The starting design is a 63-residue minibinder that lays a strand alongside a strand of its target, a bacterial S-adenosyl-L-methionine-dependent methyltransferase, and rests two helices against the target's helices. All structures and outcomes here are computed predictions, not assay results.

Target sequence: MPDVNPAGTPDTTAIRTALWRALHVQVDAAPHVLEDELGMQLAAPDAHWRKRPDMDPEGTRGYRASIVGRARLIEDLVAARLANGVAQYVLLGAGLDTFAQRRPEIASRMDVYEVDHPDTQPWKRQRLADLGFREQEWLHFVAVDFEAGDSWRAQLVKAGFDAARPTVVASTG

Starting binder: MLYISKSKGESEEDIKKEIKKHIKKVIRRIENLAKDGDPEFAEEFKKNLYRFLNNDIKIGPFD

Computed backbone of the complex, before any changes:
Amino acid sequence: MPDVNPAGTPDTTAIRTALWRALHVQVDAAPHVLEDELGMQLAAPDAHWRKRPDMDPEGTRGYRASIVGRARLIEDLVAARLANGVAQYVLLGAGLDTFAQRRPEIASRMDVYEVDHPDTQPWKRQRLADLGFREQEWLHFVAVDFEAGDSWRAQLVKAGFDAARPTVVASTG
Amino acid sequence: MLYISKSKGESEEDIKKEIKKHIKKVIRRIENLAKDGDPEFAEEFKKNLYRFLNNDIKIGPFD
Repeated sequence: MPDVNPAGTPDTTAIRTALWRALHVQVDAAPHVLEDELGMQLAAPDAHWRKRPDMDPEGTRGYRASIVGRARLIEDLVAARLANGVAQYVLLGAGLDTFAQRRPEIASRMDVYEVDHPDTQPWKRQRLADLGFREQEWLHFVAVDFEAGDSWRAQLVKAGFDAARPTVVASTG
Repeated sequence: MLYISKSKGESEEDIKKEIKKHIKKVIRRIENLAKDGDPEFAEEFKKNLYRFLNNDIKIGPFD
């Protein structure tokens, strides 16, 4: 059962994206474009999630490819840019993204800012703790309500972001 | 949308060349994903990644 929209849970799009990443790992031929079943573990979907109409392996192949391809491209670019002095990585609308947990050897060499709604970040942080991930001084959770007109740039600066340092910003729709 | 700030001495053209190389690698991996059934899908996805390169990547100072 998808969440009945209790306070502090992710929206259905963030959950679907995480489930499509996991479906890719489970049903597509190796080697995989992205090895991410952690987002599904965060979401903790109903046991019958594979039977959802939007989880049909044949019907969702294109969506899975798009989701994992874009994510892999961005993560590889971030890793490559580290050699060129990138010091900050900002995820606007981070949702159930798991880059910081899957690639700590890269993520820990920069400051990573996950920007998302103040209603969902405490939930995600608790889920990560439940799964055994410790808080990291290089991983910053920045609460912004984009619909309320909050300045995400101002909130980033308050959290330690330095606009003069080399940065990659990814906005996931 | 992806914003990339330049390091000192880097040109926009050099960054775009690097991005194109990574797009090609991702396309090859996705072609394996679609290999058994849909070469037309692999070609459409390639177009989508190049469209992403041309329209959704901005290079320059963060502002």

The binder's M1, Y3 and S5 pair through backbone hydrogen bonds with target S171, V169 and T167. Its first helix covers target L73 and L77, its second runs from target R61 to L73, and its tail reaches target W152. Each mutant is built on, and compared with, the best design so far, called the working design.

## Mutant 1: H22→I and F41→Q

What is the expected binding outcome of H22→I with F41→Q?

Prediction: Probably improved binding. In the first helix, H22 touches target L77, while isoleucine also reaches L73 and D76. In the second, F41 leans on target R61 and A65, while glutamine hydrogen-bonds to R61 and R64. Each new side chain seems to suit its surroundings, one largely greasy and the other polar, though their contributions can't be separated. Both are carried forward.

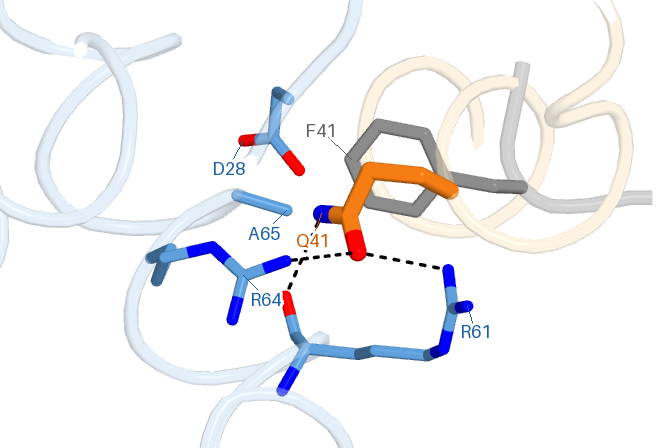
F41→Q near target D28, R61, R64 and A65, with the old binder overlaid on the new pose, the old side chain gray, the new orange and the target blue. These views use one predicted model apiece and draw its polar contacts as dashes; a bond that most other predictions lack is treated as absent in the text.

## Mutant 2: L2→R

Is the L2→R variant predicted to bind more strongly?

Prediction: No, it appears to bind more weakly. The strand's L2 nestles among target I74, L77, V168 and A170. Arginine gives up that hydrophobic cluster and brings a positive charge near target R70, probably costing more than its new hydrogen bond to target S171 repays. Leucine stays.

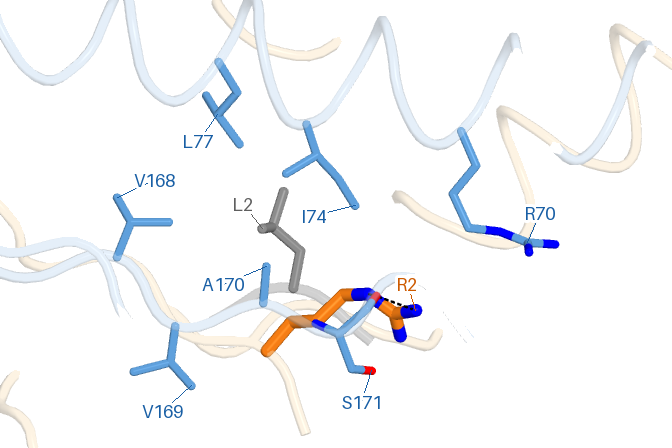
L2→R among target R70, I74, L77 and V168 to S171.

## Mutant 3: E44→D

Does E44→D make this a better or a worse binder?

Prediction: A worse binder. E44, in the second helix, lies against target R61 and G62. Aspartate keeps the charge but only grazes them, suggesting that reach matters here. The edit is dropped.

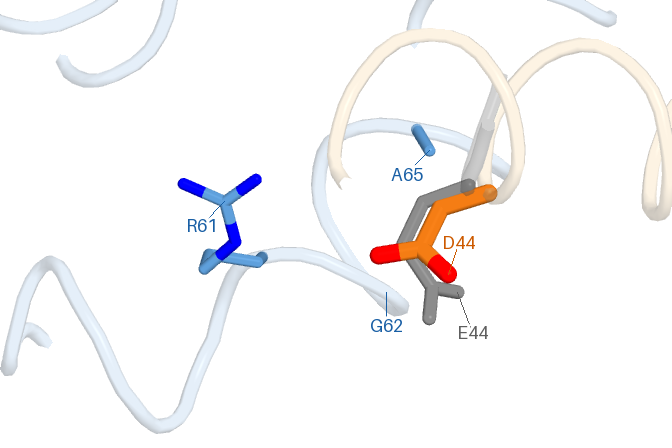
E44→D beside target R61, G62 and A65.

## Mutant 4: V26→K, D38→E and Q41→D

How do V26→K, D38→E and Q41→D affect recognition of the target?

Prediction: Recognition suffers badly. In the first helix, K26 gains a salt bridge to target D76 but puts a like charge against target R72, where valine was neutral. The loop's D38 salt bridge to target R61 disappears, as do Q41's hydrogen bonds to target R61 and R64. Any of these could contribute, and no edit is kept.

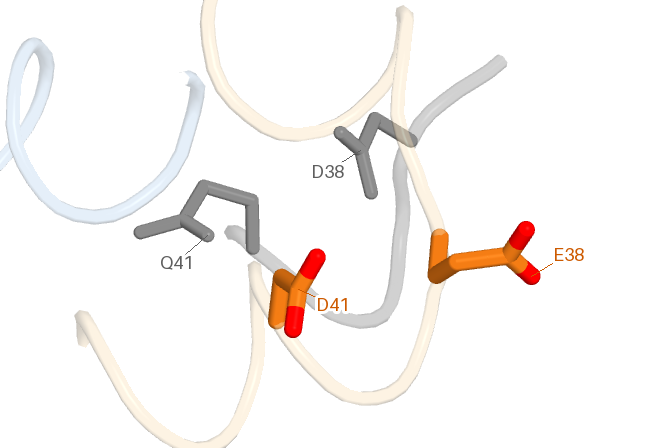
Q41→D and D38→E, with the old binder overlaid on the new pose.

## Mutant 5: E10→Q and E40→G

Do E10→Q and E40→G make the binder stick better?

Prediction: No, they make binding worse. The loop's E10 salt bridge to target R81 becomes a hydrogen bond, and glycine in the second helix forfeits E40's salt bridge to target R61. Weaker charge pairing is a plausible cause. Both glutamates stay.

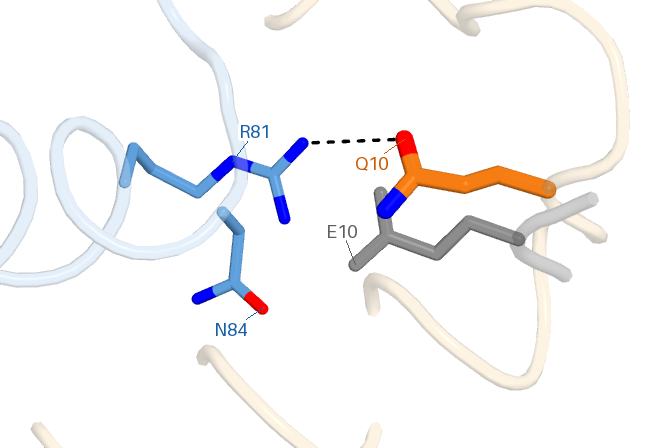
E10→Q near target R81 and N84.

## Mutant 6: F62→H

What is the expected effect of F62→H?

Prediction: Essentially no effect on binding. The tail's F62 sits among target W152, R153, F161, A163 and V169, whereas histidine merely brushes A163. The contacts don't explain why that loss is tolerated. The working design keeps F62.

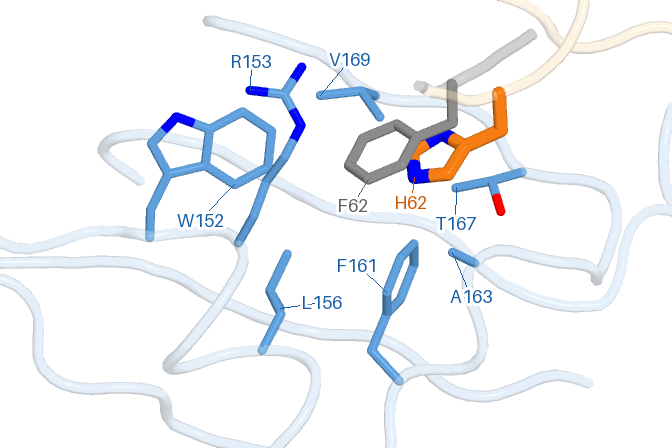
F62→H near target W152, R153, F161, A163 and V169.

## Mutant 7: L2→M and Y3→H

What binding outcome should we expect from L2→M with Y3→H?

Prediction: Probably unchanged binding. Methionine retains leucine's contacts with target I74, L77 and V168. Histidine loses tyrosine's packing against target V169 but keeps the backbone hydrogen bond, so the strand's essentials seem intact. Neither edit is adopted.

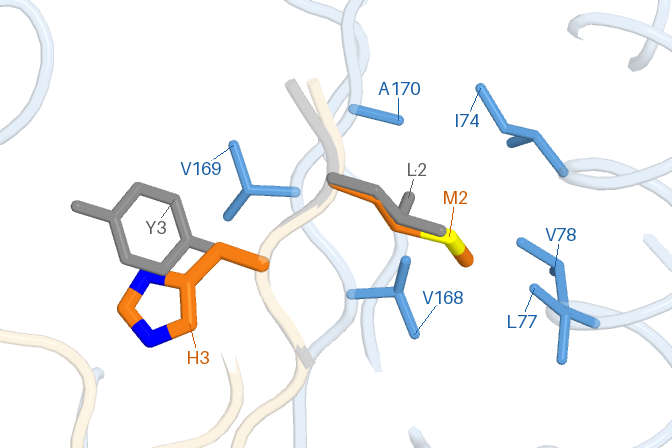
L2→M and Y3→H beside target I74, L77 and V168 to A170.

## Mutant 8: M1→N, V26→H and Q41→R

Is a variant with M1→N, V26→H and Q41→R predicted to bind more strongly?

Prediction: No, it appears weaker. N1 preserves the binder's backbone pairing with target S171, and H26 adds a hydrogen bond to target D76. R41, however, swaps glutamine's bonds to target R61 and R64 for a contact with target G62. That loss is a likely but unproven cause, and all three edits are discarded.

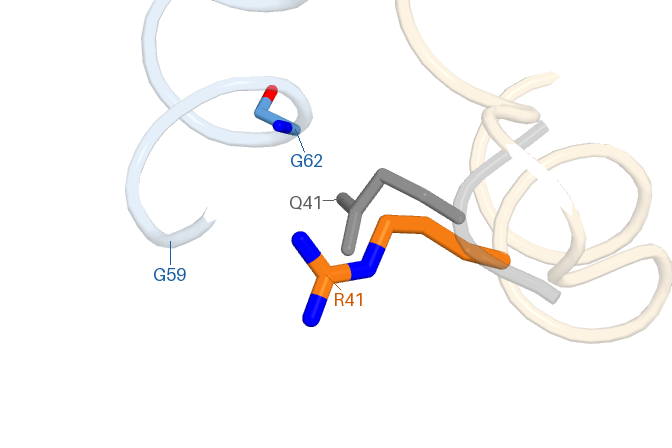
Q41→R near target G59 and G62, with the old binder overlaid on the new pose.

## Mutant 9: I4→S, S7→R and E40→K

Do I4→S, S7→R and E40→K give a better or a worse binder?

Prediction: A much worse binder. The strand trades I4's hydrophobic contact with target L77 for a hydrogen bond to target R81. Reversing the charge at position 40 removes the salt bridge to target R61. These losses may outweigh the loop arginine's added contacts with target G85 and P166. Nothing is carried forward.

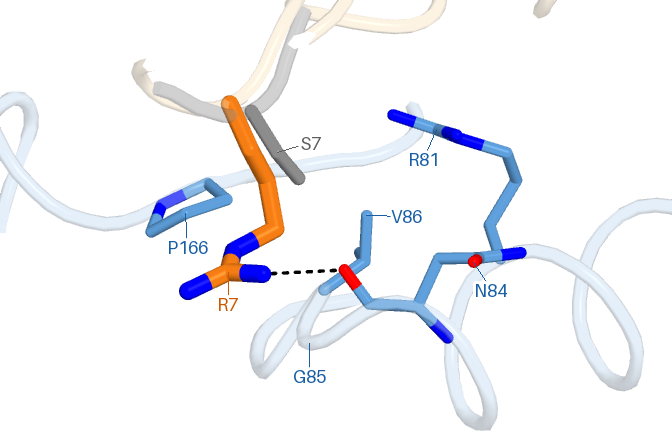
S7→R beside target N84, G85, V86 and P166.

## Mutant 10: F52→W

What does F52→W do to recognition?

Prediction: Recognition suffers. Either ring, projecting from the second helix, meets target R70, L73 and I74. With tryptophan, though, binder L2 loses touch with target I74 and V168, so the extra bulk may disturb neighbouring packing. F52 stays.

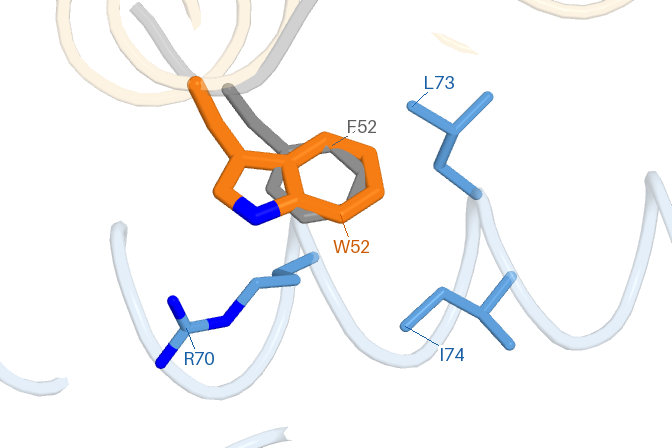
F52→W against target R70, L73 and I74.

## Mutant 11: I4→V, V26→W and N32→V

Does the binder stick better with I4→V, V26→W and N32→V?

Prediction: No, binding stays roughly where it was. W26 keeps valine's contact with target R72, reaches target V33 and hydrogen-bonds to target D76. Meanwhile binder position 4 loosens from target L77, and position 32 leaves target P31. Gains and losses may cancel, and the working design stands.

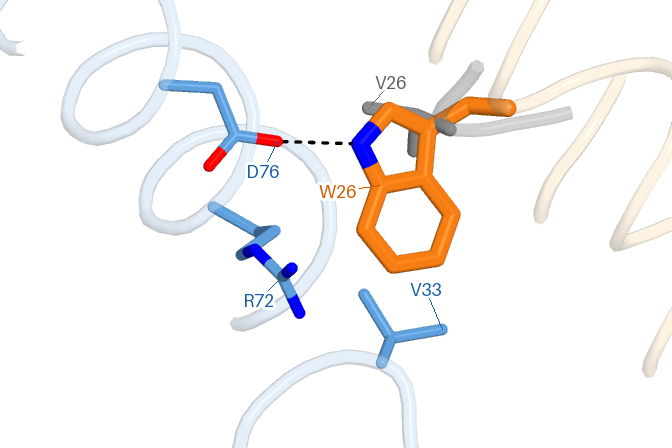
V26→W near target V33, R72 and D76.

## Mutant 12: N48→H

What effect is N48→H expected to have?

Prediction: It should enhance binding. In the second helix, N48 rests on target A65 and S66. Histidine holds those contacts and extends to target G62, perhaps because a flat ring covers these small residues more fully. H48 joins the working design.

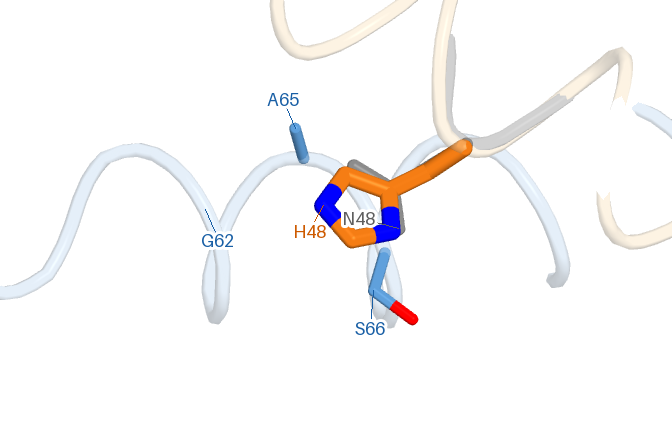
N48→H beside target G62, A65 and S66.

## Mutant 13: S7→T

What is the likely binding outcome of S7→T?

Prediction: Probably unchanged binding. Threonine preserves the loop's hydrogen bond to the backbone of target N84 and adds contacts with target G85 and P166, apparently to little benefit. Serine remains.

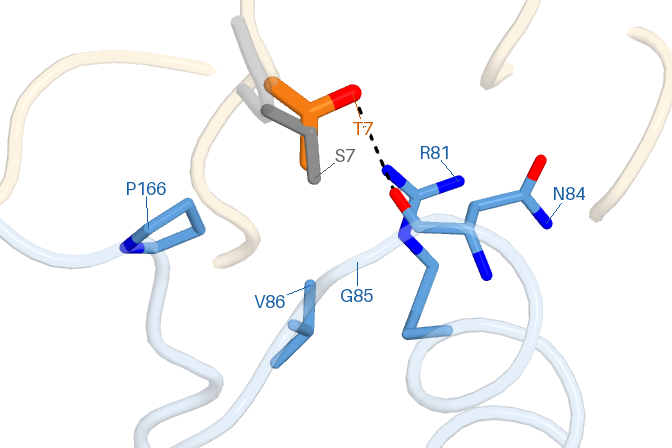
S7→T near target N84, G85 and P166.

## Mutant 14: Y3→L

Is the Y3→L variant predicted to bind more tightly?

Prediction: No, it appears comparable. Like tyrosine, leucine lies against target V169 and pairs with its backbone. Together with the earlier histidine, this suggests that the main chain matters most here. The edit is not kept.

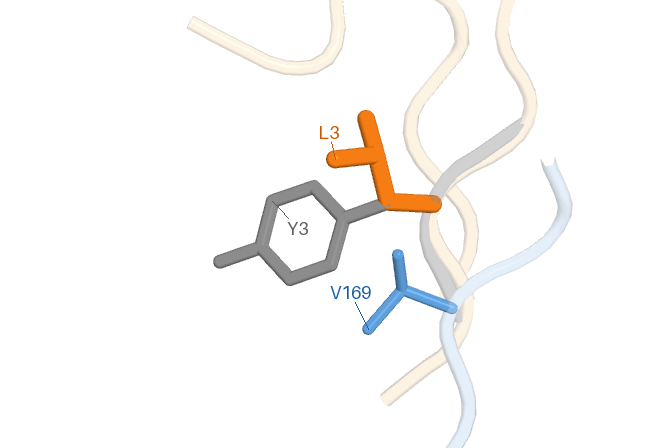
Y3→L beside target V169.

## Mutant 15: I4→V, S5→Q and D36→N

Is the binder better or worse with I4→V, S5→Q and D36→N?

Prediction: A better binder. Q5 keeps serine's bonds to the backbone of target T167, adds a bond to its side chain and touches target P166. In the first helix, N36 hydrogen-bonds to the backbone of target A30, which aspartate only skimmed. Position 4 shifts from target L77 to R81. The added bonds may explain the gain, but no edit is tested alone. All three are carried forward.

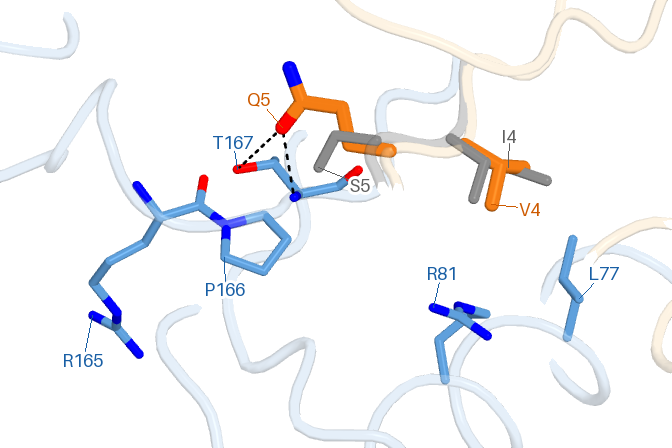
S5→Q and I4→V near target L77, R81, P166 and T167.

## Mutant 16: E18→M and F45→T

How does recognition respond to E18→M and F45→T?

Prediction: It suffers greatly. In the first helix, methionine cannot reproduce E18's salt bridge to target R81 or its hydrogen bond to target N84. In the second, F45 spans target H24, V33, A65, V68 and G69, while threonine reaches only A65. Either loss could be costly, and both edits are dropped.

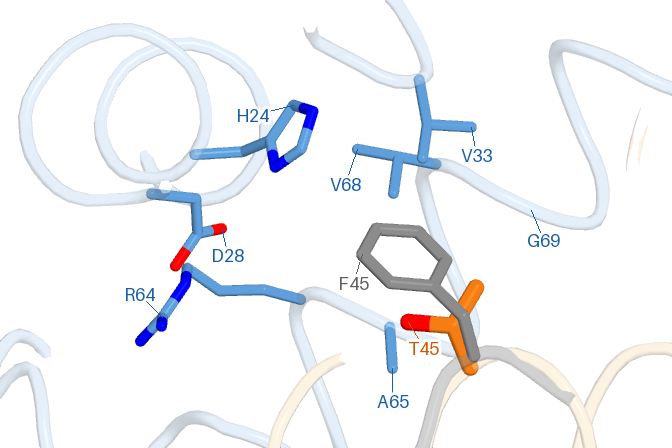
F45→T among target H24, V33, A65, V68 and G69.

## Mutant 17: S7→T

With Q5 now nearby, does S7→T make the binder stick better?

Prediction: No, binding stays about level. This time threonine loses serine's hydrogen bond to target N84 while touching target P166, possibly an even trade. S7 is retained.

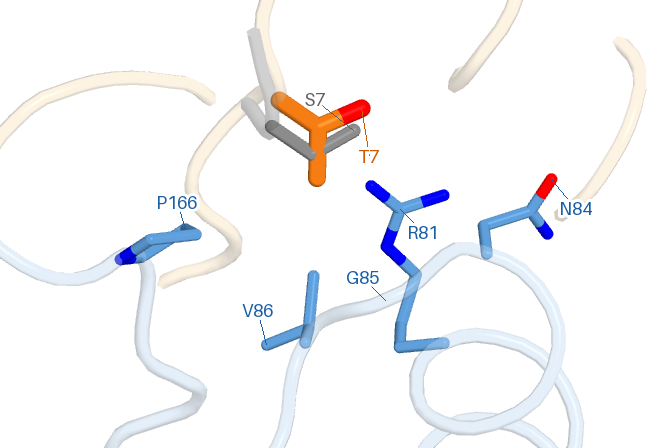
S7→T beside target R81, N84 and P166.

## Mutant 18: L33→M

What should L33→M do to binding?

Prediction: It should have no appreciable effect. L33, late in the first helix, touches target D28 and A29, and methionine keeps only A29. Nearby binder residues R29 and D38 find new contacts along the same target loop, which may compensate. Leucine stays.

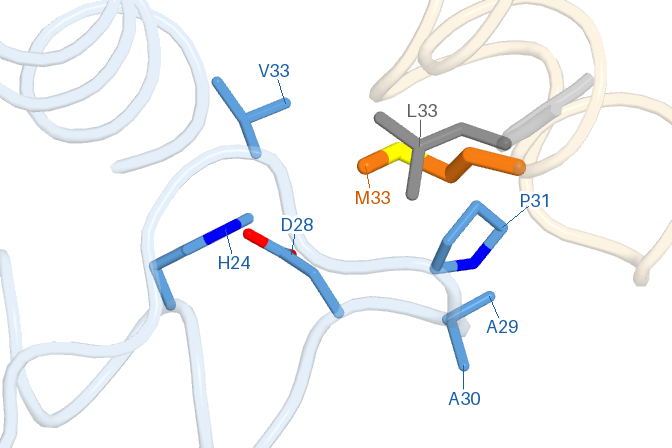
L33→M near target H24, D28 to P31 and V33.

## Mutant 19: E18→D, V26→L and D63→K

What outcome is expected from E18→D, V26→L and D63→K?

Prediction: Probably unchanged binding. Aspartate loses the bond to target N84 but keeps the salt bridge to target R81, and leucine matches valine's contacts with target R72 and L73. The tail gives up only a faint contact with target R153. The important chemistry seems conserved, and the edits are not adopted.

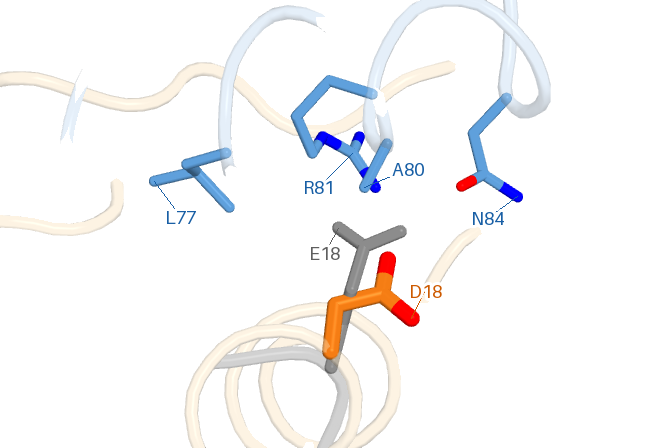
E18→D near target L77, A80, R81 and N84.

## What this target wants

The best design is mutant 15, carrying I4→V, S5→Q, H22→I, D36→N, F41→Q and N48→H. It is predicted to bind far better than the start, with a confidently modelled interface.

Final binder: MLYVQKSKGESEEDIKKEIKKIIKKVIRRIENLAKNGDPEQAEEFKKHLYRFLNNDIKIGPFD

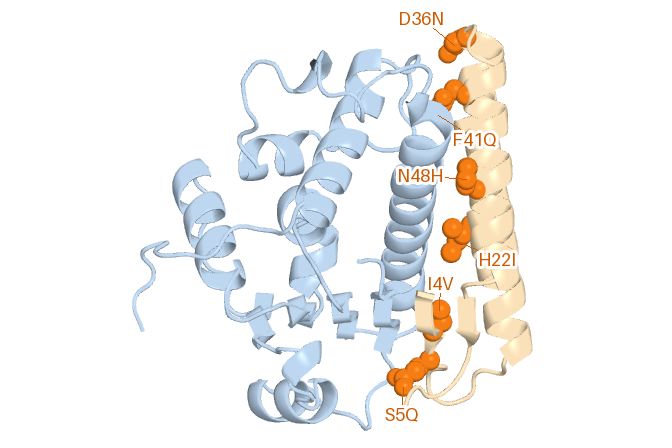
The final complex, with the target pale blue, the binder pale orange and side chains that differ from the start as orange spheres.

The predictions favor a binder strand paired with the target's through positions 1, 3 and 5, with a hydrophobic side chain at position 2. Nonpolar residues at binder positions 22, 26 and 52 cover the helix around target L73. The binder's second helix does best with phenylalanine at 45, histidine at 48 and glutamate's full reach at 44.

Around that core, they favor acids at binder positions 10 and 18 facing target R81, acids at 38 and 40 facing target R61, and hydrogen-bonding amides at 5, 36 and 41. These preferences, like those at 22, 26 and 45, are inferred from combined edits. Binder positions 3, 7, 33, 62 and 63 tolerate the substitutions tried.

The predictions argue against arginine at binder position 2, a shorter acid at 44 and a larger ring at 52. More tentatively, they discourage removing the acid at 40, putting either charge at 41, or shrinking the side chain at 45.